User: The target is a GGDEF domain-containing protein from Ruminococcus sp. 5_1_39BFAA, and the binder is an antibody Fv.

Target, possibly a single domain: MILDINNLKQINDRYGHRSGDRLIITAAEYIKKSFGQQGKCYRIGGDEFLVICRSCSEEQTANAVAALQEQIKNETGEKGISLQIAAGYAVQRQEDTAESLFQRADNCMYENKEKMKRACR

Starting heavy and light chains: VH: EVKLVESGGGLVQPGGSLRLSCATSGFTFSRFNVAWVRQPPGKALEWLAFISNPRNGGTTDYSASVKGRFTISRDNSQSILYLQMNTLRAEDSATYYCARTLGGLRLFLYWGQGTLVTVSA VL: QVLMTQTPLSLPVSLGDQASISCRSSQSEEDLFIVSSVEWYLQKPGQSPKLLIYKEFFRASGVPDRFSGSGSGTDFTLKISRVEAEDLGVYYCFQFNGGWGTFGGGTKLEIK

The predicted pose of the binder on its target:
């Protein structure tokens, strides 16, 4: 599963790097709470995260993502800075290489991010 | 299929400047993170610089050895990665590799063949 | 800054031997992640590096199952169960930690 913090550059530009760093820390804490027992959580970029779960079903993964995104809706900062996370996942298929698996998760996250942009404003 | 080709290496005097290019093909360049890694003759690999894809804001990171002297950049329309090297020193003499990451992961799945930079009076 | 220490620097073996290469990192205390991992690369003479092992000890496509990774925290090991001639070269561990990537110093695997 690949997760991305929406609009982090814009938040850094408008509110400063300290506000952006707090969002990254908050995102990491939510991700660890949601997936830390079932999988291993990595930070793979400034605003991107990876979760690897070796024993999760597609249904378990989908439910966990929905629960994460619902919990995040309630995380509104005192200055009105809201945390938004785009997420994508893929469950390994028989024909997958590591590259094809991660690429399918990345494509899913990209689609989710684009859907969030169209719904916003 | 996936192909990365470095160019622009050569002989340069200390204090000089050089611009390296990495022409890429066989993948959608704007979807991937890319990096520069160097290897002095007979020595270990050294990670130098990283630039994220546009989705992640094109964020750059540098090793301490080159920060302030080298600038990584990308042209997503032409699928070219660049390294601008200023204030070159003898210790910058190395083979310079460009590399593409695996999706959003900061690990190097595909490498170019390298271009040699020699800094000598 | 993360330092990556590889041992040994040179590892002479006979074909068919087991080989074991160690990598130790100086992990940053400000990391938010619960898991530390390294990547392993092989550079054969005259070639660019190639990825062998990455996150959760996955083998890259085309890497034989005689290669395996293990370790946690700051200590990591690459094992080759039966060394073949095609395995010769210099092995590097790599760790990306926050905004910083670091290669180890390398381990040369060679025939004695």
């Amino acid at each position: 599963m690949i997760l991305d913090i929406n609009n982090l550059k814009q938040i850094n530009d408008r509110y400063g790097h300290r506000s952006g760093d707090r969002l990254i820390i908050t995102a990491a804490e939510y991700i660890k709470k949601s997936f830390g027992q079932q999988g291993k959580c990595y930070r793979i970029g400034g605003d991107e995260f990876l979760v690897i779960c070796r024993s999760c079903s597609e249904e378990q993964t989908a439910n966990a993502v929905a629960a994460l995104q619902e919990q995040i809706k309630n995380e509104t900062g005192e200055k009105g800075i809201s945390l938004q996370i785009a997420a994508g996942y893929a469950v390994q298929r028989q024909e997958d290489t590591a590259e094809s698996l991660f690429q399918r998760a990345d494509n899913c996250m990209y689609e989710n991010k684009e859907k969030m942009k169209r719904a916003c404003r | 299929e996936v192909k990365l080709v470095e160019s622009g290496g050569g002989l340069v005097q200390p204090g000089g400047s050089l611009r390296l290019s990495c022409a890429t093909s066989g993948f959608t360049f704007s979807r991937f993170n890319v990096a520069w890694v160097r290897q002095p003759p007979g020595k270990a690999l050294e990670w130098l610089a990283f630039i994220s894809n546009p989705r992640n804001g094109g964020t750059t990171d540098y090793s301490a050895s080159v920060k302030g002297r080298f600038t990584i950049s990308r042209d997503n329309s032409q699928s070219i990665l660049y390294l601008q090297m200023n204030t070159l020193r003898a210790e910058d003499s190395a083979t310079y590799y460009c590399a593409r990451t695996l999706g959003g992961l900061r690990l190097f799945l595909y490498w170019g063949q390298g271009t040699l930079v020699t800094v000598s009076a | 800054q993360v330092l990556m220490t590889q041992t040994p620097l040179s590892l002479p073996v006979s074909l068919g031997d087991q080989a074991s290469i160690s990598c130790r990192s100086s992990q940053s205390e400000e990391d938010l992640f619960i898991v530390s991992s390294v990547e392993w690369y092989l550079q054969k003479p005259g070639q660019s590096p190639k990825l062998l092992i990455y996150k959760e000890f996955f083998r890259a496509s085309g890497v034989p199952d005689r290669f395996s990774g293990s370790g946690s925290g700051t200590d990591f090991t690459l094992k080759i169960s039966r060394v073949e001639a095609e395995d010769l070269g210099v092995y590097y561990c790599f760790q990306f930690n926050g905004g910083w990537g670091t290669f180890g110093g390398g381990t040369k695997l060679e025939i004695k």

What is the site like?

Expert: It spans strands and neighboring helices, mixing hydrophobic target residues such as I44, L50 and F102 with charged ones such as K40, E48, E99 and D106. Numbering is sequential along each chain, not an antibody scheme. Every structure and binding outcome here is computed rather than measured. Each step is compared with the parent, the best design so far.

User: Where does light V35M stand against the parent?

Expert: Level, by prediction. Like valine, this CDR-L1 methionine rests against target K40 and Y42. It adds a backbone hydrogen bond with target C41, while light E56 loses one to target R54, so the changes may cancel. The parent stays.

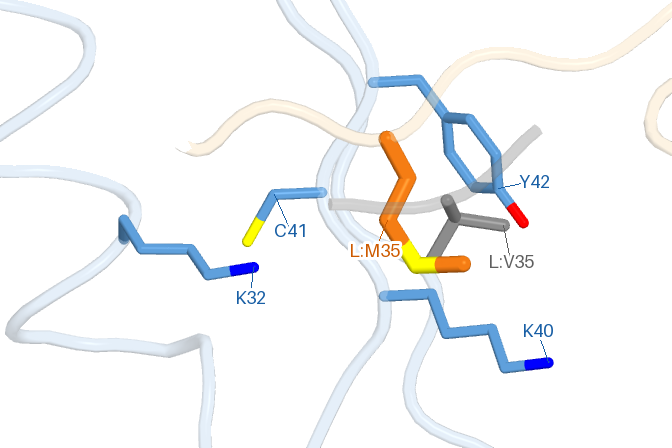
Light V35M near target K40, C41 and Y42, with the old side chain gray, the new orange and target residues blue. The close-ups each come from a single predicted structure, whose polar contacts are dashed; the discussion ignores those that don't recur across predictions.

User: Gain, loss or no change from light L32Q with light V35F?

Expert: No predicted change. Light 32 loses its backbone hydrogen bond to target K32, and the phenylalanine only grazes target C41 and Y42. Light F57 picks up target K40 as light E56 loses packing, perhaps compensating. Neither mutation is kept.

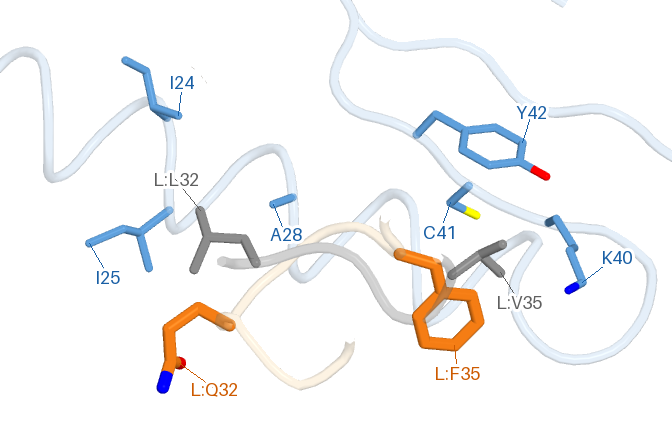
Light L32Q and V35F near target I25, A28, C41 and Y42.

User: What does heavy G104F do to affinity?

Expert: It raises predicted affinity. The CDR-H3 glycine hardly reaches the target, whereas phenylalanine lies against target I2, I44, L50, F102 and D106, with a backbone hydrogen bond to D106. Covering this largely hydrophobic patch probably outweighs the salt bridges that heavy R55 and R100 lose. This becomes the parent.

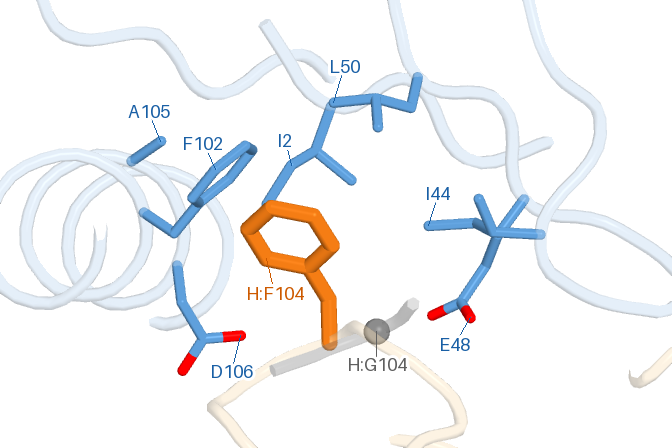
Heavy G104F among target I2, I44, L50, F102 and D106.

User: Claim: heavy N56R with light F57E binds better than the parent. Agree or disagree?

Expert: Agree, as modelled. In CDR-H2, heavy 56 trades a hydrogen bond to target K113 for salt bridges with target E48 and D106. In CDR-L2, light 57 goes from no steady contact to salt bridges with target K40 and R54. Heavy R55 and R100 also regain theirs. Both mutations match the local charge, and both carry forward, though their shares are unknown.

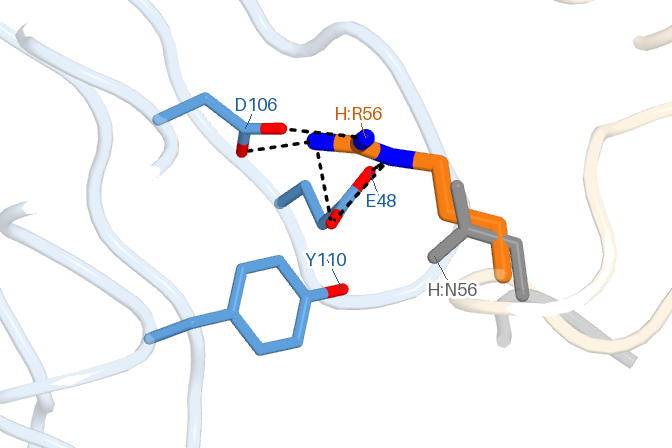
Heavy N56R near target E48, D106 and Y110, with the old binder laid onto the new pose.

User: How does light E56F compare with the parent?

Expert: They are predicted to be about even. Glutamate's salt bridge to target K40 and hydrogen bond to target Y42 give way to glancing contact. New packing elsewhere, including heavy F104 against target L50, may make up the difference. Glutamate stays.

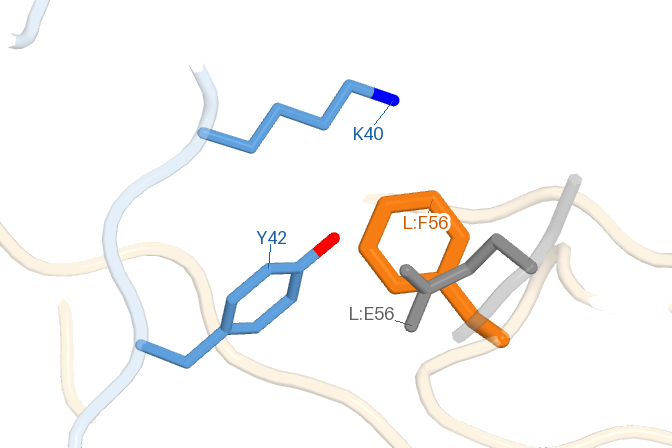
Light E56F beside target K40 and Y42.

User: Heavy R56F with heavy L102F: gain, loss or no change?

Expert: A large predicted loss. The variant has no reliable pose, so its contacts are unknown. Phenylalanine cannot replace arginine's salt bridges to target E48 and D106, and a ring might crowd the place where leucine meets target A98, E99 and F102. Either could matter, and both are dropped.

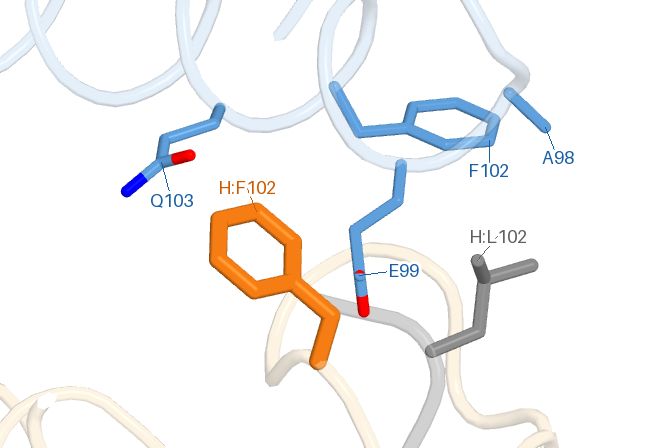
Heavy L102F near target A98, E99 and F102, with the variant laid onto the parent's pose.

User: What happens to affinity with heavy F104Y and heavy L105M?

Expert: It is expected to fall. Tyrosine keeps contact with target D106 but loses I2, I44 and F102. Methionine retains leucine's contacts with target I44 and F102 and adds L50. The hydroxyl may suit the hydrophobic patch poorly, although this pair cannot establish that. The parent stands.

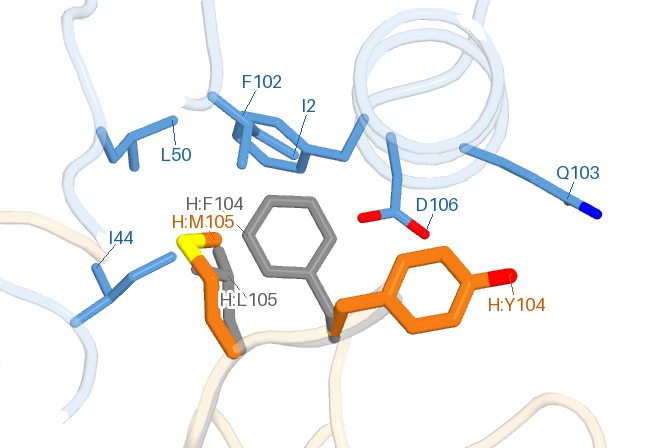
Heavy F104Y and L105M near target I2, I44, L50, F102 and D106.

User: Claim: heavy N33Y with light V35D improves on the parent. Agree?

Expert: Yes, it is predicted to bind better. Heavy 33, in CDR-H1, goes from no steady contact to brushing target E48. Light 35, which only skims target R43 in the parent, now forms a salt bridge with target K32, hydrogen bonds to the C41 backbone and nestles against K40 and Y42. An acid suits those lysines, but neither mutation is isolated here. Both are kept.

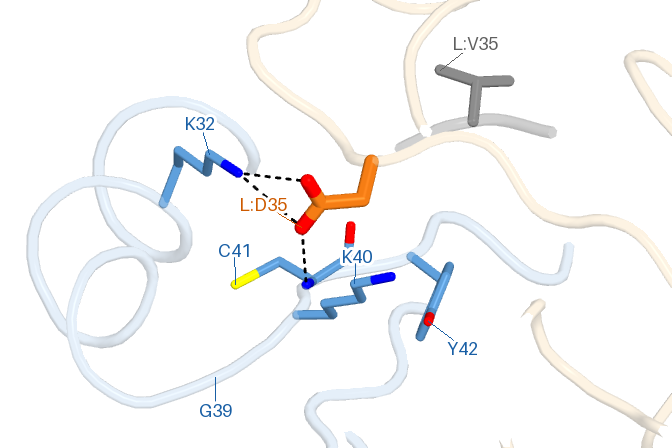
Light V35D near target K32, K40, C41 and Y42, with the old binder laid onto the new pose.

User: Where does light F33L with light S37N stand?

Expert: Level with the parent in the prediction. Light 33 is marginal near target K32 either way. Asparagine keeps serine's contact with target Y42 and adds a hydrogen bond to the R43 backbone, while light E56 loses its bond to Y42. This looks like an even trade, and neither is adopted.

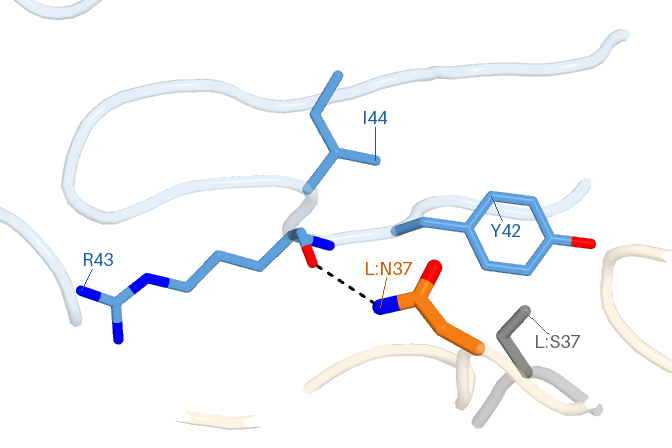
Light S37N beside target Y42, R43 and I44.

User: Gain, loss or no change from heavy R56I?

Expert: A large loss in computed binding. Arginine lies along target E48 and Y110 and pairs with both E48 and D106. Isoleucine, short and uncharged, scarcely reaches E48 or Y110, and a new bridge from heavy R106 to target E48 does not rescue it. This single mutation suggests that positive charge and reach matter here. Arginine stays.

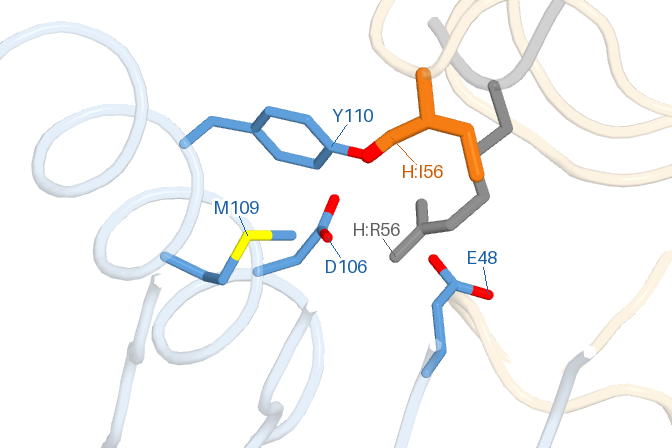
Heavy R56I facing target E48, D106 and Y110.

User: What does heavy F104I do to affinity?

Expert: Predicted affinity hardly moves. Isoleucine holds target I2 and I44 while giving up F102 and D106. Hydrophobic bulk against those two isoleucines may therefore be enough, without a ring. The parent keeps phenylalanine.

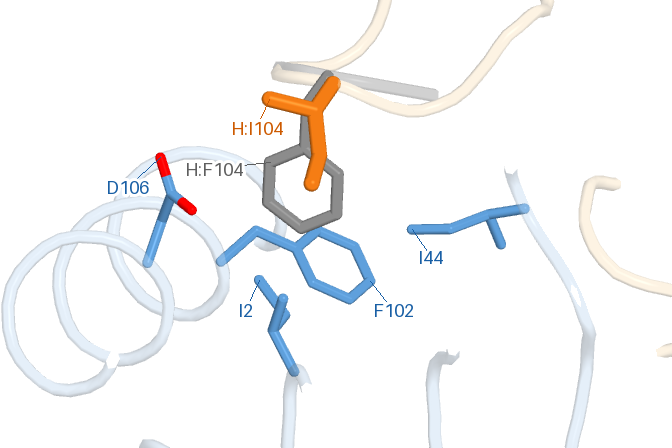
Heavy F104I near target I2, I44, F102 and D106.

User: Claim: heavy R100I with light F58L is a better binder. Agree or disagree?

Expert: Disagree; it is predicted to be far worse. Heavy 100, in CDR-H3, loses its salt bridge to target E99. Light 58, in CDR-L2, leaves target I52 and only grazes R54. Heavy L102 and light Y54 also lose target F102, suggesting wider loosening. The blame cannot be divided, and both are discarded.

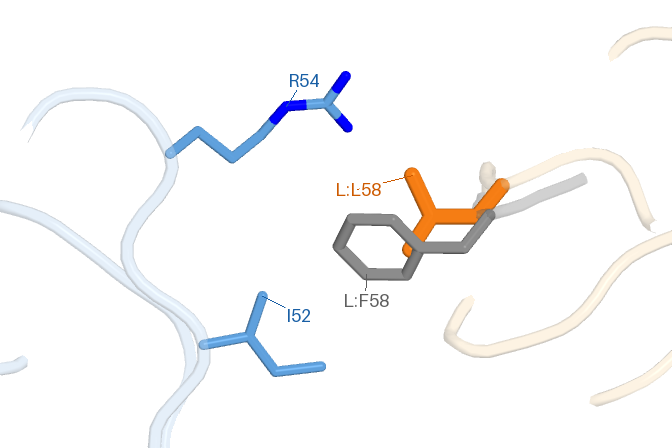
Light F58L beside target I52 and R54.

User: Where does light D35L land relative to the parent?

Expert: About level, computationally. Leucine retains contact with target Y42 but loses the K32 salt bridge and the C41 hydrogen bonds. The contacts do not explain the tie, which cautions against crediting aspartate alone for the earlier gain. Aspartate remains.

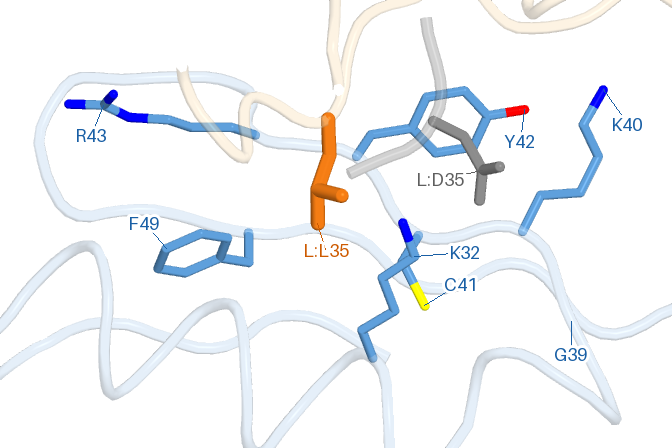
Light D35L near target K32, K40, C41 and Y42.

User: Gain, loss or no change from heavy R100L with heavy L102S?

Expert: A large modelled loss. The salt bridge to target E99 disappears again, and serine offers only a hydrogen bond to E99 where leucine covers E99 and F102. Both variants lacking heavy R100 fare badly, which points toward that arginine, but each carries another mutation. The parent is unchanged.

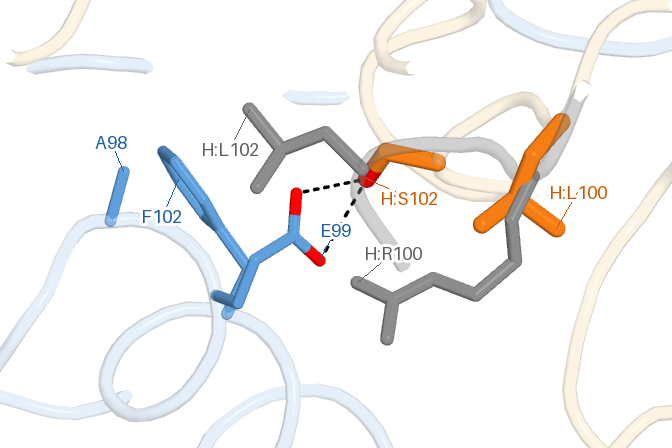
Heavy R100L and L102S near target A98, E99 and F102.

User: What do heavy G103V and light I34L do to affinity?

Expert: Together they raise it, according to the prediction. Valine settles against target E99 and F102, where the CDR-H3 glycine only brushes E99. The CDR-L1 leucine keeps target A28, C41 and F49 and exchanges Y42 for R43. Heavy F104 also regains target L50. Fuller hydrophobic packing is a plausible reason, without singling out either mutation. Both carry forward.

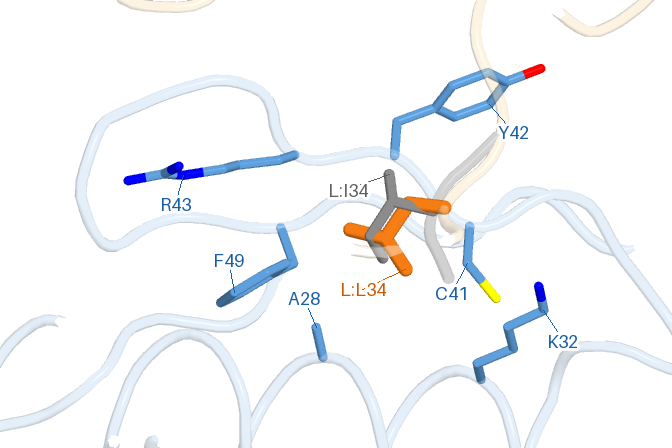
Light I34L among target A28, C41, Y42, R43 and F49.

User: Which design is best overall?

Expert: That last variant, predicted to bind far better than the start, with a confidently modelled interface. It carries heavy N33Y, N56R, G103V and G104F, plus light I34L, V35D and F57E.

Final sequences: VH: EVKLVESGGGLVQPGGSLRLSCATSGFTFSRFYVAWVRQPPGKALEWLAFISNPRRGGTTDYSASVKGRFTISRDNSQSILYLQMNTLRAEDSATYYCARTLVFLRLFLYWGQGTLVTVSA VL: QVLMTQTPLSLPVSLGDQASISCRSSQSEEDLFLDSSVEWYLQKPGQSPKLLIYKEEFRASGVPDRFSGSGSGTDFTLKISRVEAEDLGVYYCFQFNGGWGTFGGGTKLEIK

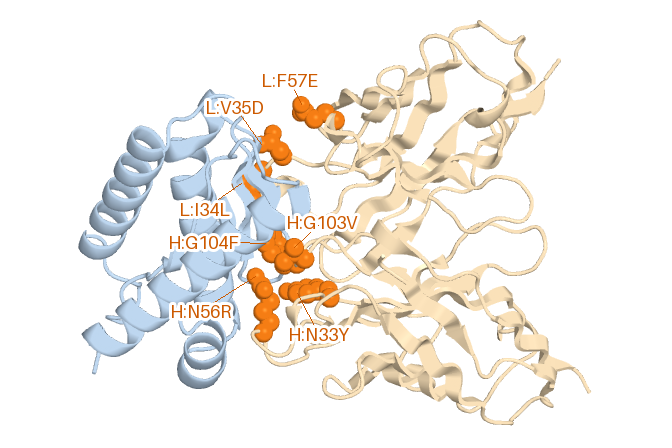
The final complex, with the target pale blue, the binder pale orange and side chains that differ from the start as orange spheres.

User: What does this target want from a binder?

Expert: The predictions favor a hydrophobic center with matched charges around it. The clearest preferences are phenylalanine or isoleucine at heavy 104, against target I2 and I44, and arginine at heavy 56, facing target E48 and D106.

Evidence from paired mutations also favors heavy R100 by target E99, heavy L102 and V103 against target F102, light L34 against target A28 and F49, light E57 by target K40 and R54, and light F58 against target I52. Light 35 and 56 appear more tolerant.

The predictions argue against a hydrophobic residue at heavy 56 or a return to glycine at heavy 104 and, less certainly, against tyrosine at heavy 104 or losing the charge at heavy 100.